Side-chain requirements of a minibinder for an HxlR family transcriptional regulator

The target, an HxlR family transcriptional regulator from Eubacteriales, has the sequence: MRAAKEGIPVKKEKEKKKKRTRTAEEPERAELAGLPQAPEPDGTKDSLELLHRKLGGKWKPRILWVLRGGESLRYREIKAGVAGITDMMLSQSLRELSEEGMVERRQFQEIPPRVEYQITPVGAGALPGLELLAKWIKNNFE

The starting design, a minibinder of 66 residues, has the sequence: SESEERIRRALEAFIEMAYFLEKNGEIPDKYEKRYEKEAKKLNKEEKKIFKKLAKKAQKEIKKEAQ

A model of the two together, with the target as the first chain:
């Protein structure tokens, strides 16, 4: 198992020479030859990066939480449930959540127009994880 | 007339709301509240006239937004 990818001493990298720039006196690397390689690129690290893009930031998790009951809500009802959010941030967050398939936006053909938002099955699938994180935060940072 | 002025105010509130919706995809609280305040002042006859004008305005707003 190779537990350390770049036991640099120093580097790195090393880069370059890469290969041949390395001295013959690297016994610690040889002694670690039986260690497993670093995890595959598509492991938990990649998923956490995607999590940040899809559900990161100050507002998106809170917006999903407001919609957790599954009811179709109007813009003002969502805004009332997210303390401190501005119209700019709520508009942007709802647009992104809708584009990502986590929230469904419905505009009804009537006068006046009525626009409502509802959590989708994809968005609802994140709620158990958000709840676990919320409980962990509460339990550890009281 | 008073009736025409009530219809005009409701139409202005509707147009601001419809324009914002067309440009931004949602209806913030302040636009909805303003519209509701003006619209509830209309009687049945005034509402009929208002709805015809609002439908026409909405069509123009959608055309302009393209």
């Amino acid at each position: 198992m190779r537990a350390a990818k770049e036991g640099i001493p120093v580097k790195k990298e090393k880069e370059k020479k890469k290969k041949r720039t390395r001295t013959a006196e690297e016994p610690e690397r040889a002694e670690l030859a039986g260690l497993p390689q670093a995890p595959e690129p598509d492991g938990t690290k990649d998923s956490l990066e995607l999590l940040h893009r899809k559900l990161g930031g100050k507002w998106k998790p809170r917006i999903l939480w407001v919609l957790r009951g599954g009811e179709s809500l109007r813009y003002r009802e969502i805004k009332a449930g997210v303390a401190g959010i501005t119209d700019m941030m709520l508009s942007q967050s709802l647009r992104e959540l809708s584009e990502e398939g986590m929230v469904e936006r419905r505009q009804f053909q009537e006068i006046p127009p009525r626009v409502e938002y509802q959590i989708t099955p994809v968005g609802a699938g994140a709620l158990p994880g958000l709840e676990l994180l919320a409980k962990w935060i509460k339990n550890n940072f009281e | 007339s008073e009736s025409e002025e009530r219809i005009r105010r409701a139409l202005e509130a509707f147009i601001e709301m419809a324009y914002f919706l067309e440009k931004n995809g949602e209806i913030p609280d302040k636009y909805e509240k303003r519209y509701e305040k003006e619209a509830k002042k209309l009687n049945k006859e005034e509402k009929k006239i208002f709805k015809k004008l609002a439908k026409k305005a909405q069509k123009e707003i959608k055309k302009e937004a393209q």

The site on the target comprises helical residues (Tyr75, Arg76, Lys79, Asp87, Ser91), strand residues (Arg105, Gln107, Arg114, Val115, Tyr117) and loop residues (Arg74 and the stretch from Gln109 to Pro113). All structures and outcomes below are computed, and none has been verified by experiment. Each step edits the working design, meaning the best design so far, and is compared with it. The first working design is the starting sequence, which has no reliable placement on the target.

1. Following L21T/Y35V, predicted binding to the target is reduced. The edits put smaller, β-branched side chains into the binder's first and second helices. Such residues suit helices less well and offer less surface to bury, which may contribute, but neither design docks reliably enough to show a lost contact.

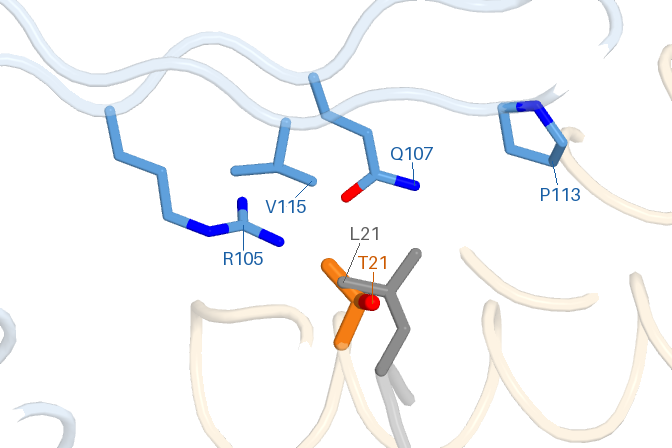
The L21T edit near target Arg105, Gln107, Pro113 and Val115, with the old side chain in gray, the new one in orange and target residues in blue. Only one of the repeated predictions is pictured each time, with dashes for its possible hydrogen bonds; some don't hold up in repeat predictions, and the text doesn't count them.

2. Computed affinity following E32W/A54W turns out lower. Tryptophan replaces an acid in the second helix and a small alanine in the third. The added aromatic bulk does not settle the binder onto the target, so no contacts are available to explain the decline.

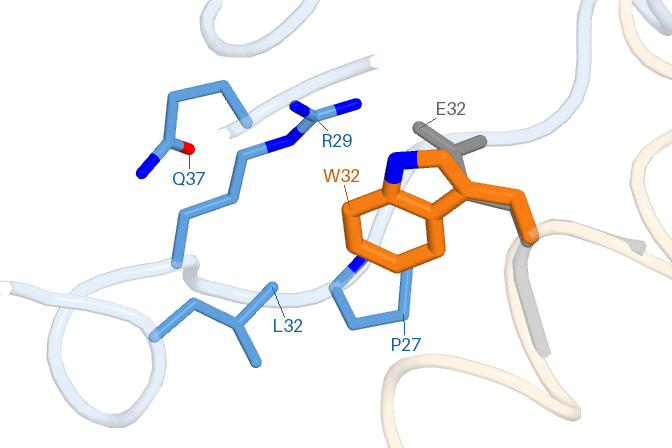
The E32W edit near target Pro27, Arg29, Leu32 and Gln37, with the old binder laid onto the new pose.

3. If the binder takes on E26K/Y35L, its engagement with the target will likely be impaired. One edit reverses a charge in the loop after the first helix, and the other exchanges an aromatic ring in the second helix for an aliphatic group. The placement remains uncertain, and the two effects cannot be separated.

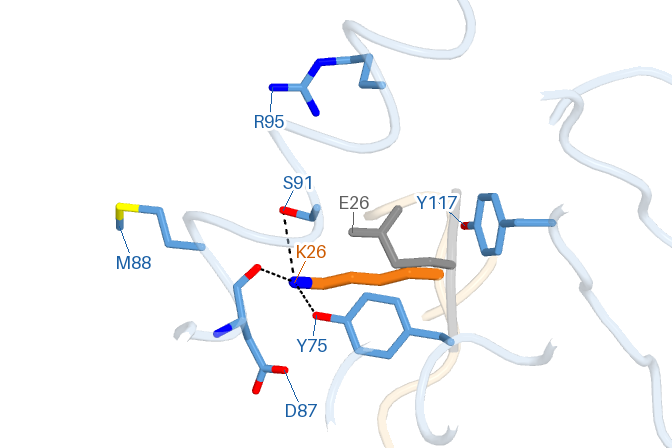
The E26K edit near target Tyr75, Asp87, Ser91 and Tyr117.

4. For the M17I/E32R variant, predicted affinity falls relative to the working design. A flexible methionine in the first helix becomes branched, and position 32 turns positive. Arginine might be unwelcome at a site with several basic residues, although that is conjecture without a dependable pose.

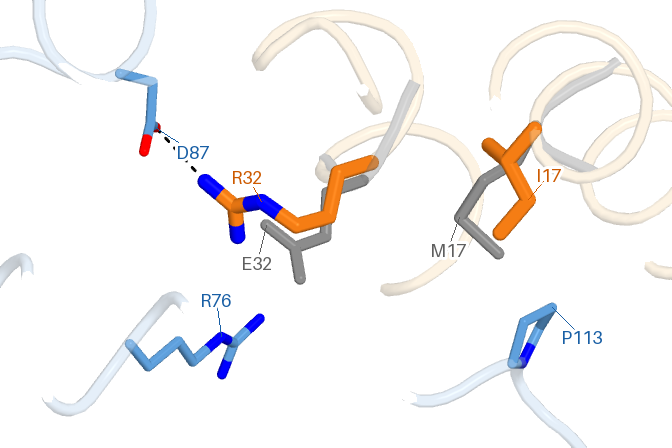
The M17I/E32R edits near target Arg76, Asp87 and Pro113, with the old binder laid onto the new pose.

5. Modelled in complex with the target, the L21Y/K55M variant is seemingly a weaker binder. Position 21 now receives a larger side chain, while the third helix trades a charge for a nonpolar group. The binder still finds no definite position, leaving the cause unresolved.

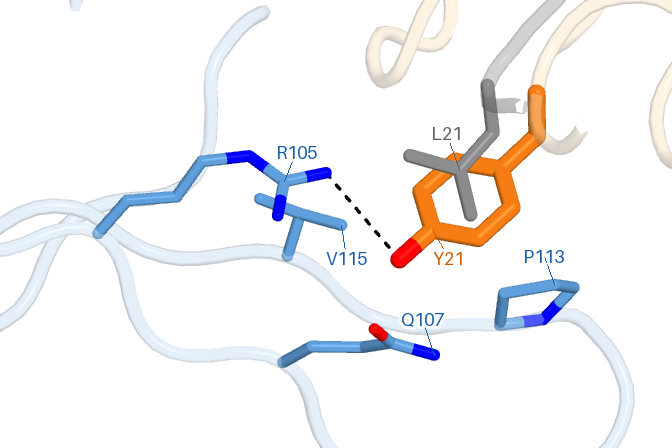
The L21Y edit near target Arg105, Gln107, Pro113 and Val115.

6. Following E32Q/K33V, modelled binding is reduced. These edits remove neighbouring, opposite charges from the second helix and introduce a valine, which favors helices less than lysine does. No trustworthy interface forms from which to read a reason.

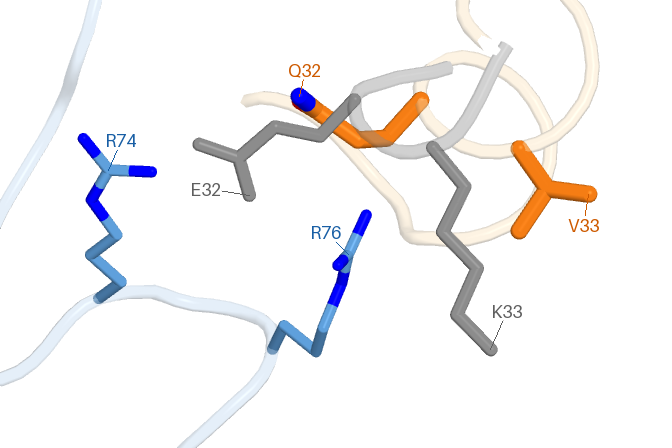
The E32Q/K33V edits near target Arg74 and Arg76.

7. Predicted affinity following L21H/E32R turns out lower. A polar ring replaces the leucine of the first helix, and arginine again replaces Glu32, with the pose still undefined. Every change so far to Leu21 or Glu32 has accompanied a decline, though always alongside a second edit.

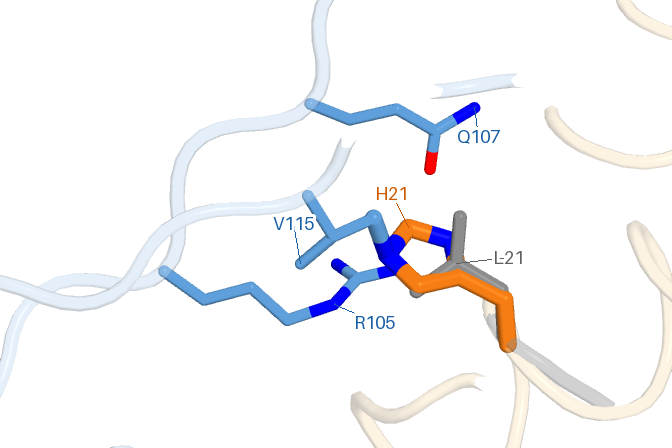
The L21H edit near target Arg105, Gln107 and Val115, with the old binder laid onto the new pose.

8. If the binder takes on P28L, its engagement with the target will likely be enhanced. The binder now adopts a credible pose, in which Leu28, in the loop between the first two helices, rests against target Tyr75 and Asp87. Leucine reaches further than proline and frees the backbone from the proline ring, and either property may help the loop meet the tyrosine. Because the edit stands alone, the gain can be assigned to it, and P28L enters the working design.

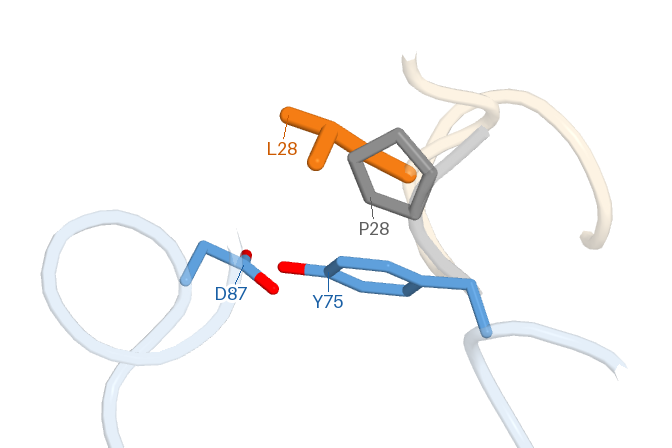
The P28L edit near target Tyr75 and Asp87.

9. For the F14H/L21Q variant, computed affinity falls sharply relative to the working design. In the binder's first helix, Phe14 had been lying against target Ile111 and Pro113, and Leu21 against Gln107, Pro113 and Val115. With both made polar, the defined pose disappears. This largely nonpolar surface probably offers too few hydrogen bonds to repay the removal of water from histidine and glutamine.

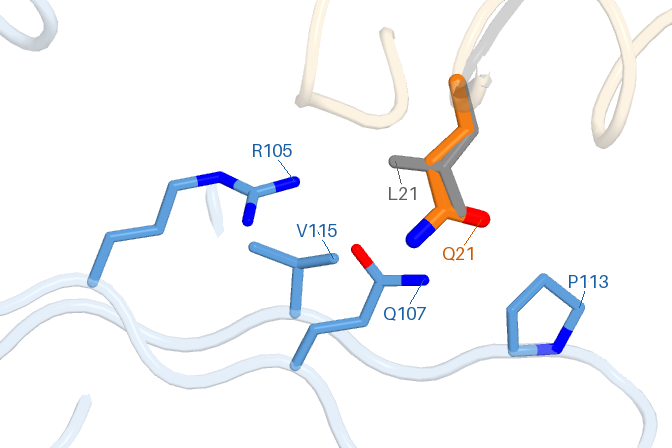
The L21Q edit near target Arg105, Gln107, Pro113 and Val115, with the variant laid onto the earlier design's pose.

10. The D29A/A54Y variant is, as modelled, a much weaker binder, and it no longer docks reliably. Asp29, in the second helix, had only grazed target Arg76, whereas Ala54, in the third, had sat against target Ile111. A tyrosine may be too large for the space an alanine fills, although the loss of an acid near the arginine could also matter.

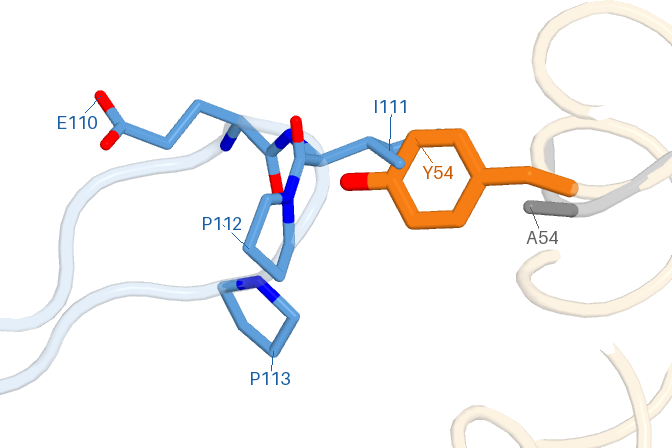
The A54Y edit near target Glu110, Ile111, Pro112 and Pro113, with the variant laid onto the earlier design's pose.

11. Following F14L/A65F, predicted binding is greatly enhanced. Where Phe14 met target Ile111 and Pro113, Leu14 meets Pro112. Binder Met17 also gains Pro112, Phe50 reaches Ile111, and Gln58 forms a hydrogen bond to the backbone of target Glu110. A smaller but still nonpolar residue at 14 plausibly lets the target loop settle between the first and third helices. Position 65, near the end of the third helix, makes no lasting target contact before or after, but an indirect contribution cannot be excluded. Both edits are carried forward.

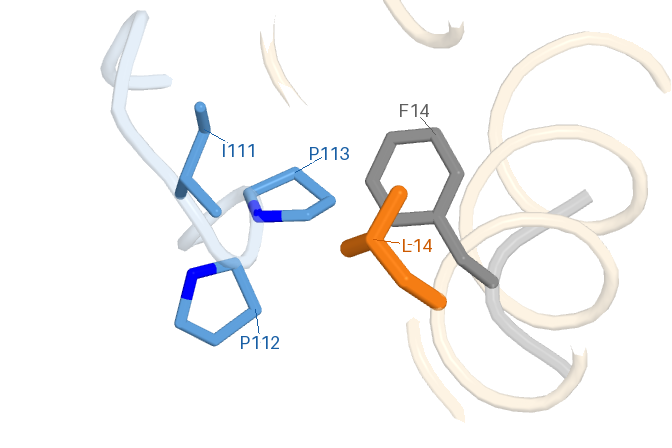
The F14L edit near target Ile111, Pro112 and Pro113.

12. Computed affinity following G25N turns out far lower. Gly25, in the binder's loop, had made a backbone hydrogen bond to target Arg105, and with asparagine the whole pose becomes uncertain. Since asparagine has the same backbone groups, the likely cause is that this close approach leaves no room for its side chain, or needs the flexibility of glycine. The working design keeps Gly25.

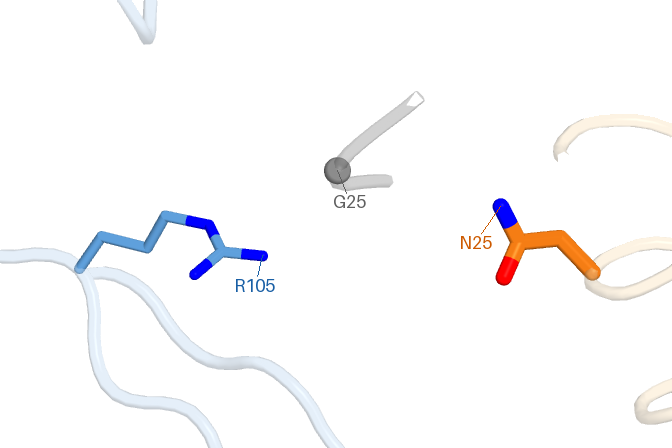
The G25N edit near target Arg105, with the variant laid onto the earlier design's pose.

13. If the binder takes on N24H/K51L, its engagement will likely be enhanced. In the third helix, Lys51 had only brushed target Ile111, while Leu51 packs against it, and binder Leu14 and Gln58 now do so too. At the end of the first helix, His24 lightly touches target Ser91, where Asn24 had no persistent contact. Fuller nonpolar enclosure of Ile111 is the more evident explanation, although neither edit is tested alone. Both join the working design.

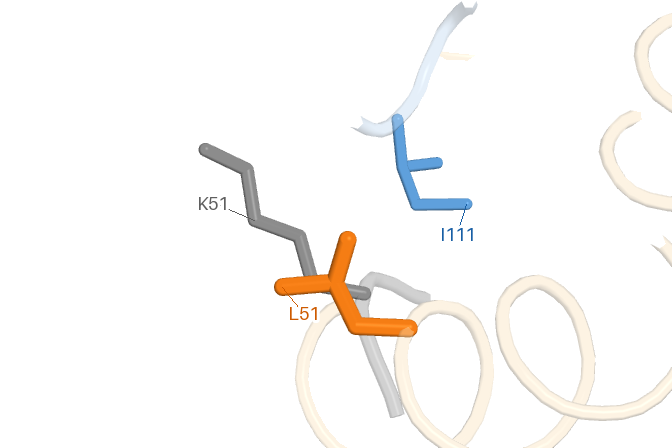
The K51L edit near target Ile111.

14. For the L14H/L28D variant, predicted affinity falls steeply, and the defined pose is lost. Binder Leu14 had covered target Ile111 and Pro112, and Leu28 had covered Tyr75 and Asp87. The edits thus put polar groups into two separate packing sites, and Asp28 would bring a negative charge close to Asp87. Histidine at 14 has now featured in two large declines, each with a partner edit.

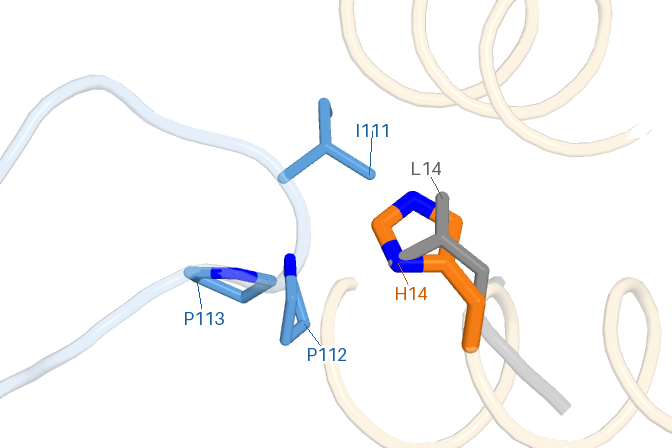
The L14H edit near target Ile111, Pro112 and Pro113.

15. In the modelled complex, the M17Y/K55V variant appears to be a much weaker binder. Tyr17 keeps the methionine's packing on target Pro112 and Pro113 and adds a hydrogen bond to the Pro113 backbone. Val55 packs against Ile111, which Lys55 scarcely reached. Binder Glu22 gains a hydrogen bond to target Gln107, Glu32 meets Arg76 and Gln58 meets Pro113, while Ile27 loses Pro113. These mostly added contacts do not explain the result. The tyrosine may crowd Ile27, or the valine may weaken the third helix, and neither edit is kept.

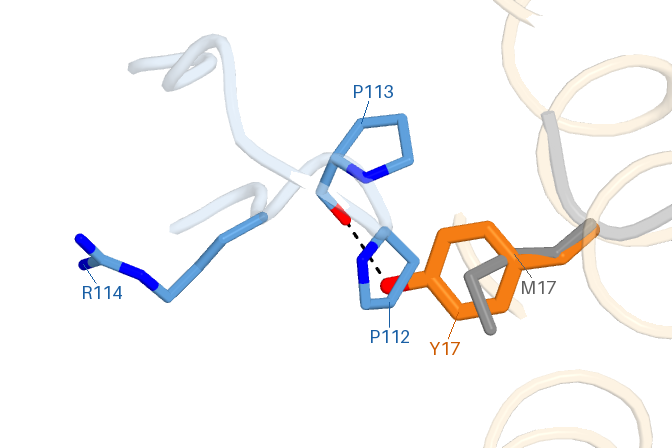
The M17Y edit near target Pro112, Pro113 and Arg114.

16. Following E26L/K33E, predicted binding is enhanced. In the loop, Leu26 preserves the packing of Glu26 against target Tyr75 and Ser91 but gives up its hydrogen bonds to Ser91 and Tyr117. Those bonds may have done little more than offset the cost of burying a charge. In the second helix, Lys33 had held a positive charge near target Arg76, and Glu33 removes that repulsion while making only slight contact. Binder Asp29 gains a salt bridge with target Lys79, and Glu32 packs against Arg76. Either edit may be responsible, and both are retained.

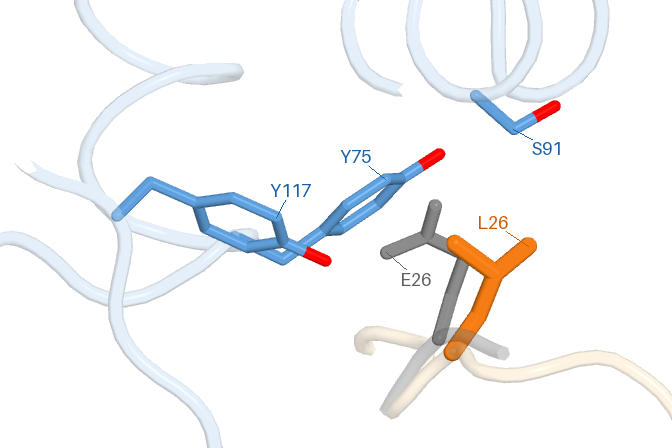
The E26L edit near target Tyr75, Ser91 and Tyr117.

The best design overall carries F14L/N24H/E26L/P28L/K33E/K51L/A65F. It has a confidently modelled interface and is predicted to bind far better than the starting design. Its sequence is: SESEERIRRALEALIEMAYFLEKHGLILDKYEERYEKEAKKLNKEEKKIFLKLAKKAQKEIKKEFQ

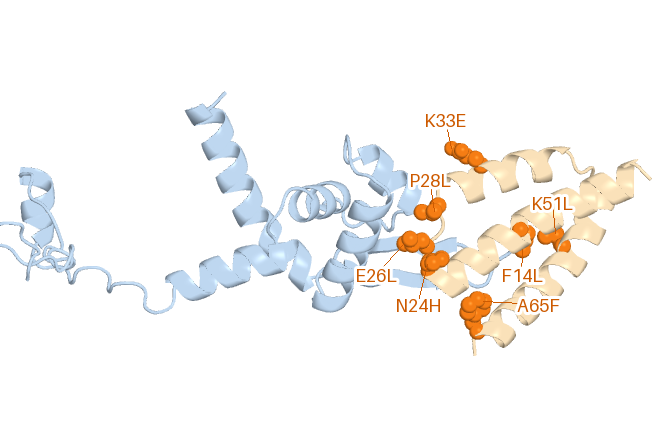
The whole final complex, with the target in pale blue, the binder in pale orange and the side chains that differ from the start as orange spheres.

The predictions favor a binder that surrounds the target's Ile111–Pro113 loop with nonpolar side chains. Binder Leu14, Phe50, Leu51, Ala54 and the aliphatic part of Lys55 enclose Ile111, joined by Gln58, which also bonds to the Glu110 backbone. Leu14, Met17 and Tyr35 cover Pro112, while Met17, Leu21 and Ile27 cover Pro113, the latter two extending to Val115. In the binder's loop, the predictions favor glycine at 25 for the backbone bond to target Arg105, and leucines at 26 and 28 against Tyr75. In the second helix they favor acids, with Asp29 pairing with target Lys79 despite the nearby Asp87, and Glu32 and Glu36 pairing with Arg76.

The clearest features to avoid, each shown by a single edit, are asparagine at 25 and proline at 28. Paired edits also argue, less directly, against polar residues at 14, 21 and 28, large aromatic rings at 17 and 54, and a positive charge facing Arg76. On this modelled surface, well-fitted nonpolar side chains and complementary charge appear to count for more than additional hydrogen bonds.